# Editing a nanobody against a Curtissbacteria peptidase domain

The starting design is a 117-residue nanobody (VHH) set against the strands and loops of a peptidase S24/S26A/S26B/S26C domain-containing protein from Candidatus Curtissbacteria.

Target sequence: MRLLPFSRFIVHEHSMIPAYKPGDHVLTFNWSLPRVGDVVVFMQQGKSFIKRIEKVENGEVFISGDNKKESAKFSPIDQKDIIGKVIFRY

Starting design: QLQLVESGGGLVQAGGSLRLSCTASGSADIMGWFRQGPGKEREFVASILIIISRTYYVDSVKGRFTISRDNAKNTLYLQMNSLKSEDTAVYYCAAESFRDPPGLLHWGKGTRVTVSS

This is the structural model for those sequences.
């Protein structure tokens, strides 16, 4: 269990434009179950990413970027790799 | 530097109630309570995200503890009801400001709560 239920991140990628832009600060709540429509921060190969949940099936979380110019498909992620649900932008 | 001063700890019988207070010397964006029981690591109890007044609790205290804030007094409260021996701990007030680097928490010195059977 993480000691802190919140984490803070700075957005560096363009995949969530227009909802989240590079330079935005986001706050995550780290103890929520993944649900369709949530924006999450997750870890992959030592890097953090921000994406929206499209579908949750059998412990697999299917994600996408909101930016229509980035239509790349992503492999599903394991729920355990999710750091938290974005709950606030500042 | 943001300073946090807790009060309200003490000895109480199981099933009893206590109210903890934490007065802050300045503004914060998140405030909360943590506790450290004998021989245990410090653990999260409850928090409030101040700007939207949203509260969060560890499962073991849901329905028994209530976090609240008096903005005029810059004071955070933890109402602890139906206390159990497992709630015995030093309780720490914590705060985070979005103006500070991520992960930098300000801590009070703690107030001791002992729940006897």
């Amino acid at each position: 269990m993480r000691l802190l239920p919140f984490s803070r991140f700075i957005v560096h990628e363009h995949s969530m434009i227009p909802a989240y832009k590079p330079g935005d600060h986001v706050l995550t709540f780290n103890w929520s179950l993944p649900r369709v429509g949530d924006v999450v921060v997750f870890m992959q190969q030592g890097k953090s990413f921000i994406k929206r949940i499209e579908k949750v099936e059998n412990g697999e979380v299917f994600i996408s970027g909101d930016n229509k110019k980035e239509s790349a498909k992503f492999s599903p992620i394991d729920q355990k790799d999710i750091i938290g649900k974005v709950i606030f932008r500042y | 530097q943001l300073q946090l001063v807790e009060s309200g700890g003490g000895l109480v019988q199981a099933g009893g109630s206590l109210r903890l207070s934490c007065t802050a010397s300045g503004s914060a964006d998140i405030m909360g309570w943590f506790r450290q029981g004998p021989g245990k690591e410090r653990e999260f109890v409850a928090s409030i995200l101040i700007i939207i007044s949203r509260t969060y609790y560890v499962d073991s205290v849901k329905g028994r503890f209530t976090i609240s804030r008096d903005n005029a007094k810059n004071t955070l409260y933890l109402q602890m009801n139906s206390l159990k021996s497992e709630d015995t701990a030093v309780y720490y007030c914590a705060a985070e400001s979005f103006r500070d680097p991520p992960g930098l928490l300000h801590w009070g010195k703690g107030t001791r709560v002992t729940v006897s059977s």

All structures here are computational predictions, and outcomes are calculated at their interfaces rather than measured. Numbering runs sequentially along each chain, without an antibody scheme.

The interface is largely hydrophobic. Binder I30, S47, L49 and Y56 cover a patch formed by target F6, L27 and F29, while binder F34, F44 and L105 meet target L3, L4, P5 and W31. The binder's CDR3 loop gathers around target R8, which forms a salt bridge with binder E96.

Each variant is made from the best design so far, called the reference, and compared with it. Edited residues belong to the binder, and the residues they touch belong to the target.

## D29V and R99S

Neither D29 in CDR1 nor R99 in CDR3 touches the target consistently. What happens when they become valine and serine?

Predicted affinity increases, and this variant becomes the reference. V29 rests against target R8, while S99 finds no lasting partner. The pose shifts, adding contacts with target L4, P5 and S7 but losing others, including binder E96's salt bridge. The new packing may help, though neither edit is tested alone.

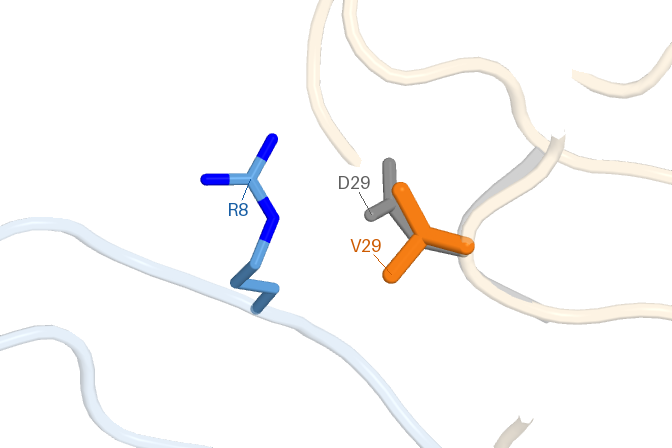
D29V beside target R8, with the old binder overlaid on the new pose, the old side chain gray, the new one orange and the target blue. Only one of the repeated predictions is pictured each time, with dashes for its possible hydrogen bonds; the description keeps to bonds found in a majority of the models.

## L105D

L105, late in CDR3, lies against target L3 and L4. How does aspartate fare there?

The variant ranks lower. D105 makes no stable contact, and binder V29's neighbour I30 loses target L4. A charged carboxylate probably suits these leucines poorly.

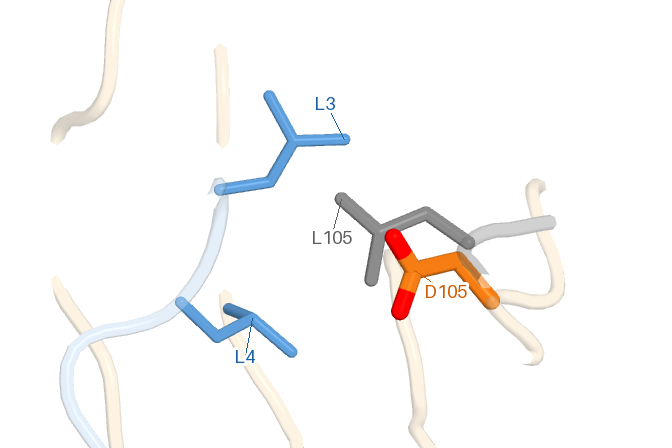
L105D with target L3 and L4.

## V29W and I52L

V29 touches target R8, and I52 in CDR2 touches F88. What do tryptophan at 29 and leucine at 52 do?

The modelled interaction gets weaker. W29 reaches target F6, S7 and R8, L52 keeps F88, and binder E96 regains its salt bridge. However, binder I30, S47 and I51 lose target S7, F6 and Y90, respectively. The bulky ring may gain its contacts at their expense, although I52L could also contribute.

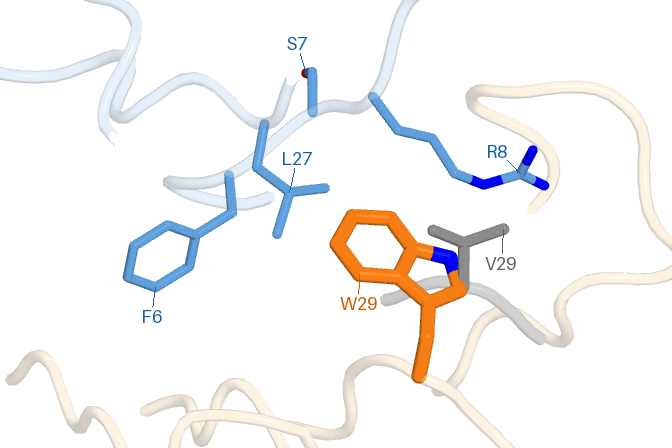
V29W with target F6, S7, R8 and L27.

## I30V

I30 in CDR1 meets target L4, F6 and S7. What if it is shortened to valine?

The variant scores above the reference and replaces it. V30 keeps target L4 and F6 but gives up S7. The smaller side chain may fit more comfortably, though the contacts alone do not explain the gain.

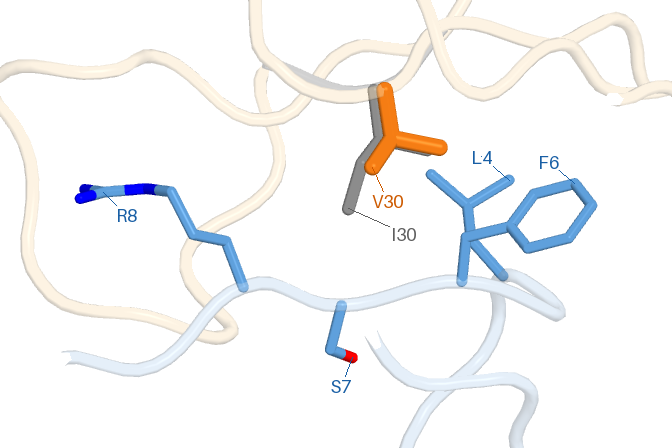
I30V with target L4, F6, S7 and R8.

## I51S

I51 in CDR2 leans on target Y90. What follows from putting serine there?

Predicted affinity decreases sharply, and the binder cannot be placed reliably, so its new contacts are unknown. Small, polar serine probably offers the aromatic ring too little nonpolar surface.

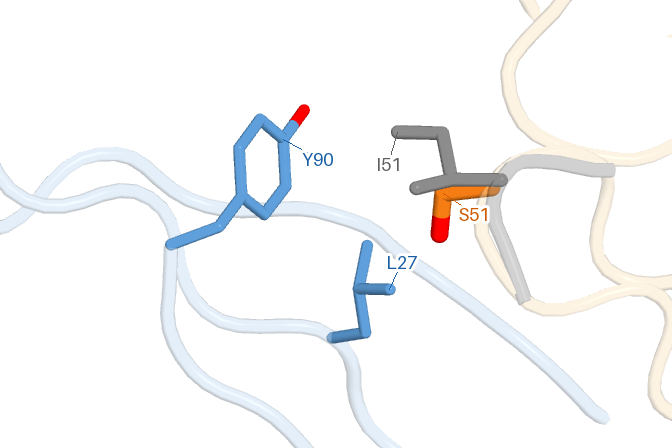
I51S overlaid on the reference pose, with target L27 and Y90.

## S47G and L49F

At the start of CDR2, S47 touches target P5, and nearby L49 sits against F6 and L27. How do glycine at 47 and phenylalanine at 49 compare?

They rank far lower, with no dependable pose. The ring could crowd the patch, or glycine could loosen the binder's strand.

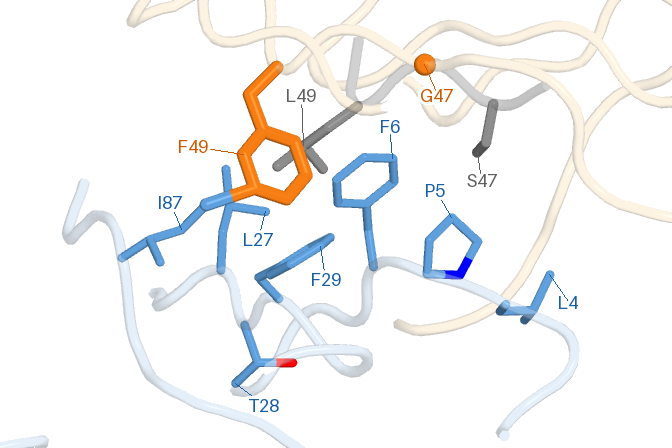
L49F and S47G with target L4, P5, F6, L27, T28, F29 and I87.

## I48M and L105W

I48 only grazes target F6, whereas L105 nestles against L3 and L4. What if they become methionine and tryptophan?

The predicted effect is strongly negative, and the pose is uncertain. Tryptophan may be too large here, or methionine may disturb the support beneath CDR2.

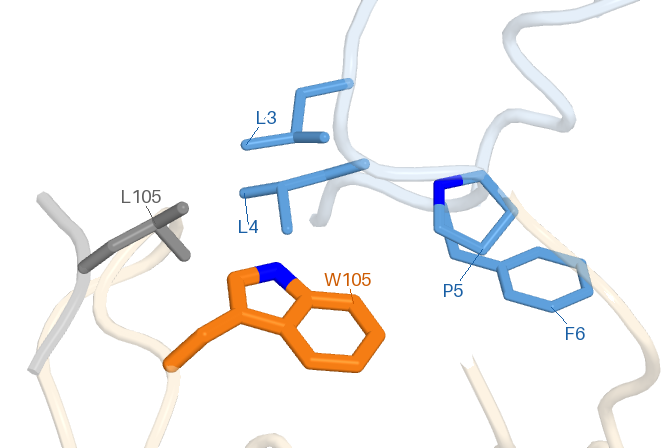
L105W with target L3, L4, P5 and F6.

## L49I

Does it matter if L49, lying against target F6 and L27, becomes its isomer isoleucine?

The variant scores far below the reference and has no trustworthy pose. Since size and hydrophobicity hardly change, shape is the likely cause: isoleucine branches closer to the backbone.

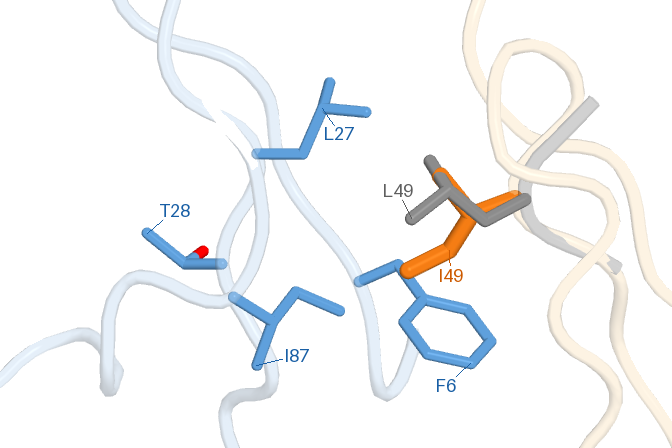
L49I overlaid on the reference pose, with target F6, L27, T28 and I87.

## L49W

What about replacing L49 with tryptophan next to the same target residues, F6 and L27?

The modelled interaction gets much weaker, and the binder's placement is unresolved. A broad, rigid ring probably cannot fit the space that leucine occupies.

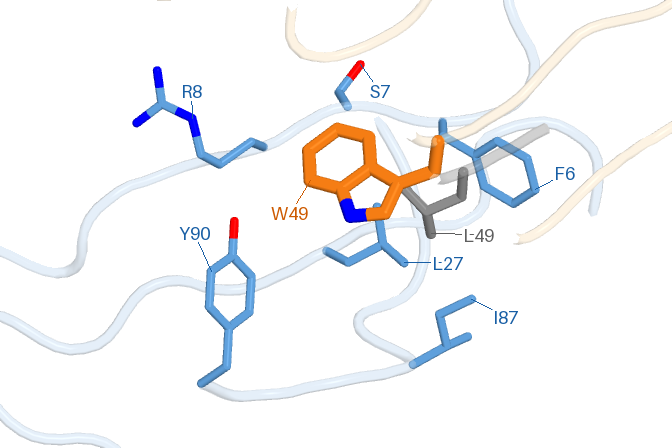
L49W with target F6, S7, R8, L27, I87 and Y90.

## I52D and F98R

I52 covers target L27 and F88, while F98 in CDR3 rests on R8 and makes a backbone hydrogen bond to it. What do aspartate at 52 and arginine at 98 bring?

Predicted affinity decreases greatly, leaving no reliable pose. Burying aspartate against hydrophobic residues could be costly, as could placing arginine beside the positive target R8.

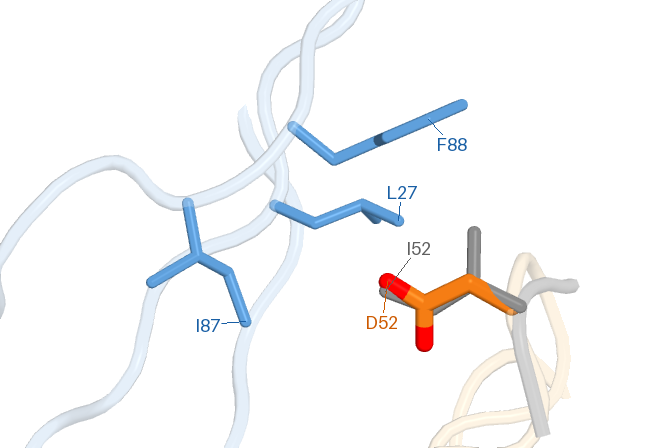
I52D overlaid on the reference pose, with target L27, I87 and F88.

## T55Y and G103Q

T55 in CDR2 brushes target F6, and G103 in CDR3 just reaches R2. What happens when they grow into tyrosine and glutamine?

The variant ranks lower. Y55 still only skims target F6, and Q103 lightly touches R2 and F9. The added bulk brings little packing, but these contacts do not explain the decline.

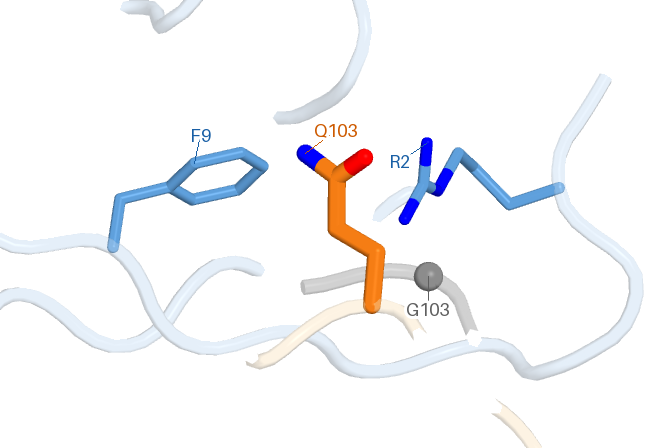
G103Q with target R2 and F9.

## Y56F

Y56, at the far end of CDR2, sits among target P5, F6, F29 and W31. What does removing its hydroxyl do?

The predicted effect is large and negative, with no convincing pose. The hydroxyl may help position the ring, although no hydrogen bond from it to the target appears in the reference.

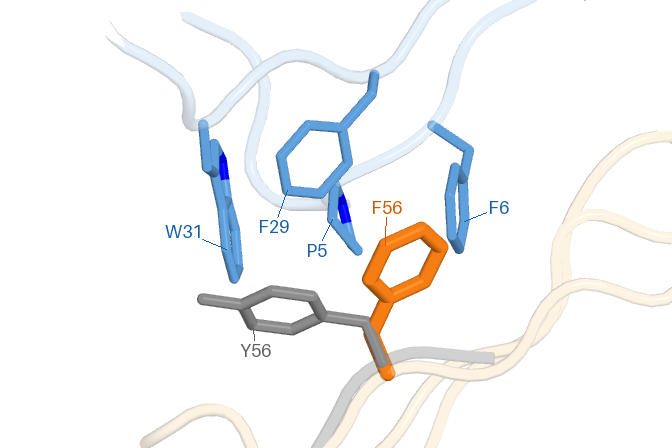
Y56F overlaid on the reference pose, with target P5, F6, F29 and W31.

## L49V

How does the smaller valine do in place of L49, beside target F6 and L27?

It scores far below the reference, and the pose is in doubt. Valine is shorter than leucine and branches early like isoleucine, which again suggests that the patch needs leucine's particular shape.

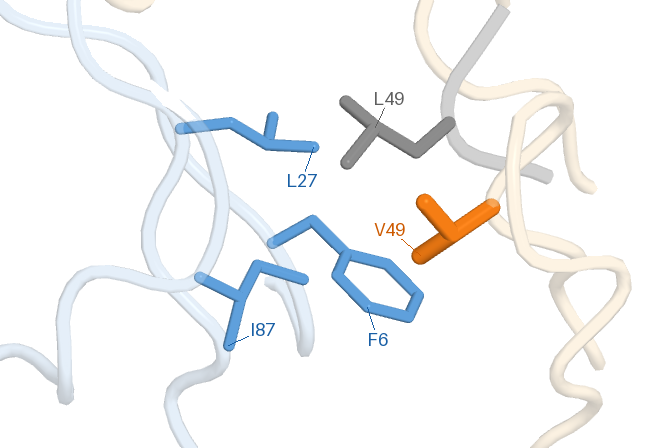
L49V with target F6, L27 and I87.

## L49V and I52L

L49 touches target F6 and L27, and I52 touches L27 and F88. What if valine at 49 comes with leucine at 52?

The modelled interaction gets far weaker, without a credible pose. L49V alone has a similar effect, so this says little about I52L beyond its failure to compensate.

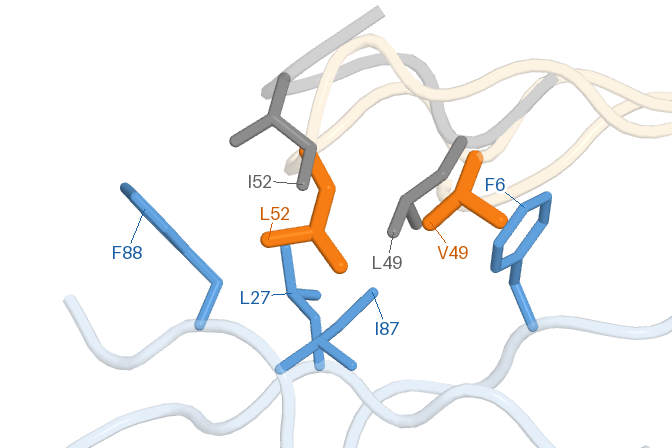
L49V and I52L overlaid on the reference pose, with target F6, L27, I87 and F88.

## T55R and Y56F

T55 hardly meets target F6, while Y56 contacts P5, F6, F29 and W31. How does arginine at 55 combine with phenylalanine at 56?

The pair ranks much lower, and its placement is uncertain. Losing the hydroxyl could account for this, leaving arginine's role unknown.

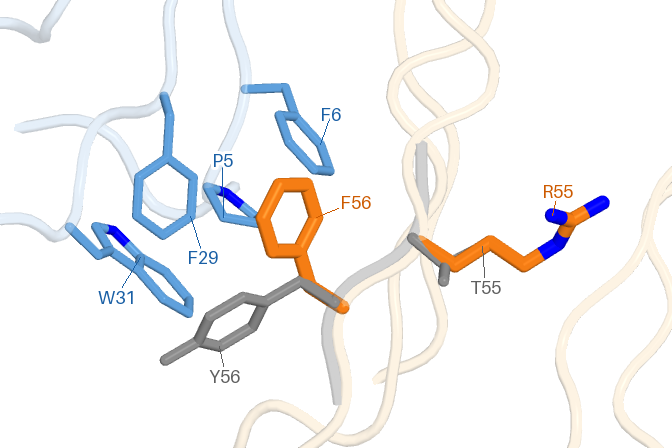
Y56F and T55R overlaid on the reference pose, with target P5, F6, F29 and W31.

## S47G and L105M

S47 meets target P5, and L105 meets the adjoining L3 and L4. What comes of changing them to glycine and methionine?

Predicted affinity decreases steeply, and no dependable pose emerges. Both edits add flexibility, which may loosen packing along this target loop. Neither is isolated, although both variants carrying S47G rank far lower.

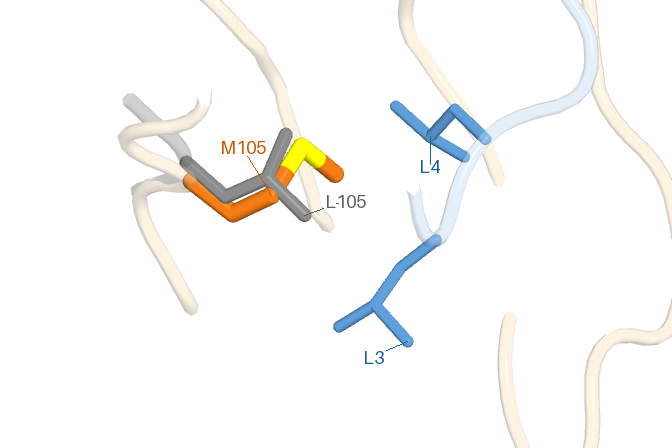
L105M overlaid on the reference pose, with target L3 and L4.

## S47V and L49I

With S47 against target P5 and L49 against F6 and L27, what do valine at 47 and isoleucine at 49 change?

The variant scores far below the reference and cannot be positioned with confidence. L49I may be explanation enough, so valine at 47 cannot be judged separately.

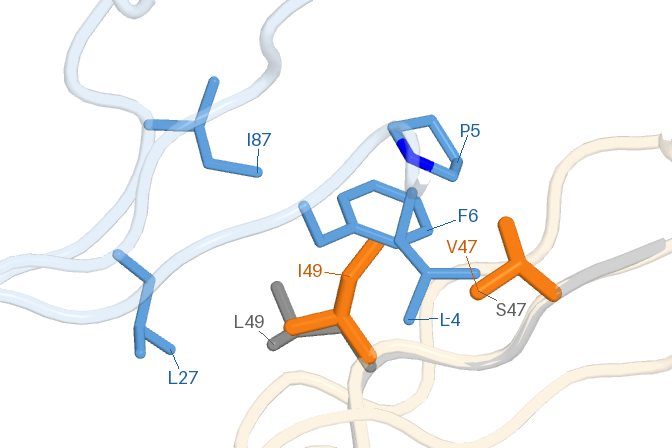
L49I and S47V overlaid on the reference pose, with target L4, P5, F6, L27 and I87.

## R54L and G103D

R54 in CDR2 lies on target F6, and G103 grazes R2. What if they become leucine and aspartate?

The modelled interaction gets stronger, and both edits enter the reference. L54 keeps target F6, while D103 has no persistent partner. Binder E96 gains a hydrogen bond to target S7, which it and binder V30 now lie against, and binder F98 loses its packing with target R8. Leucine may suit the aromatic patch better than arginine, but the credit cannot be divided.

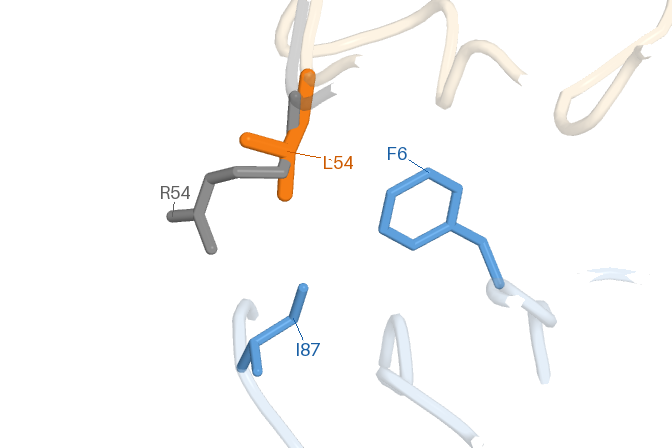
R54L with target F6 and I87.

## V29M and D100S

V29 touches target R8, while D100 in CDR3 rests against I10 and H12 and hydrogen-bonds to the histidine. How do methionine at 29 and serine at 100 fare?

The predicted effect is negative, so the reference stays. M29 keeps target R8, but S100 holds no stable contact, and binder V30 and E96 lose target S7. Binder D103 gains a salt bridge with target R2, which apparently does not offset these losses.

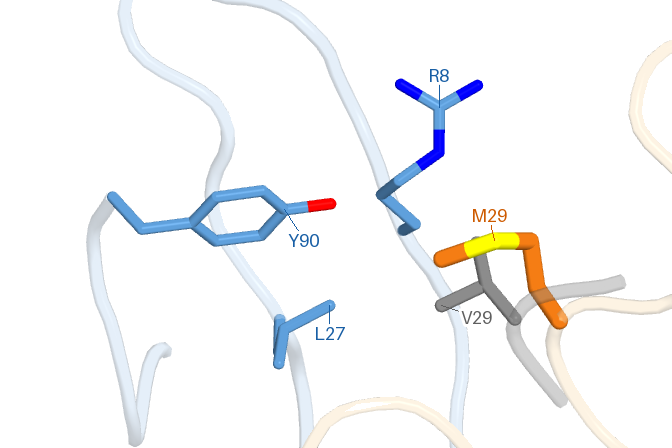
V29M with target R8, L27 and Y90.

## The design with D29V, I30V, R54L, R99S and G103D

The best design carries these five edits, ranks far higher than the start and has a confidently predicted interface.

Final design: QLQLVESGGGLVQAGGSLRLSCTASGSAVVMGWFRQGPGKEREFVASILIIISLTYYVDSVKGRFTISRDNAKNTLYLQMNSLKSEDTAVYYCAAESFSDPPDLLHWGKGTRVTVSS

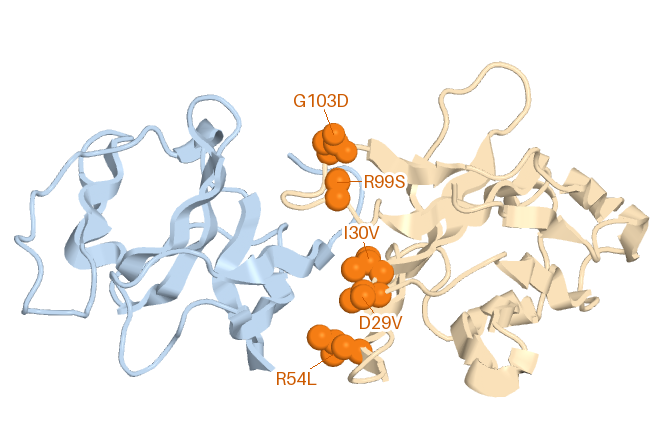
The final complex, with the target pale blue, the binder pale orange and side chains that differ from the start as orange spheres.

## What does this target want from a binder?

The predictions favor closely fitted hydrophobic packing around target F6 and L27. The clearest preferences are leucine at binder 49, over isoleucine, valine or tryptophan, and tyrosine over phenylalanine at 56. Single edits also favor valine at 30, isoleucine at 51 against target Y90, and leucine at 105 against target L3 and L4.

Paired edits give less direct support to nonpolar V29, I52 and L54, small S47, aromatic F98, and D100 as a hydrogen-bond partner for target H12. Binder F34, F44, E96, P101 and P102 also carry the interface but are never edited.

The predictions argue against polar or charged replacements for the hydrophobic contact residues, and against adding bulky rings. At binder 49 and 56, even conservative edits carry a large predicted cost.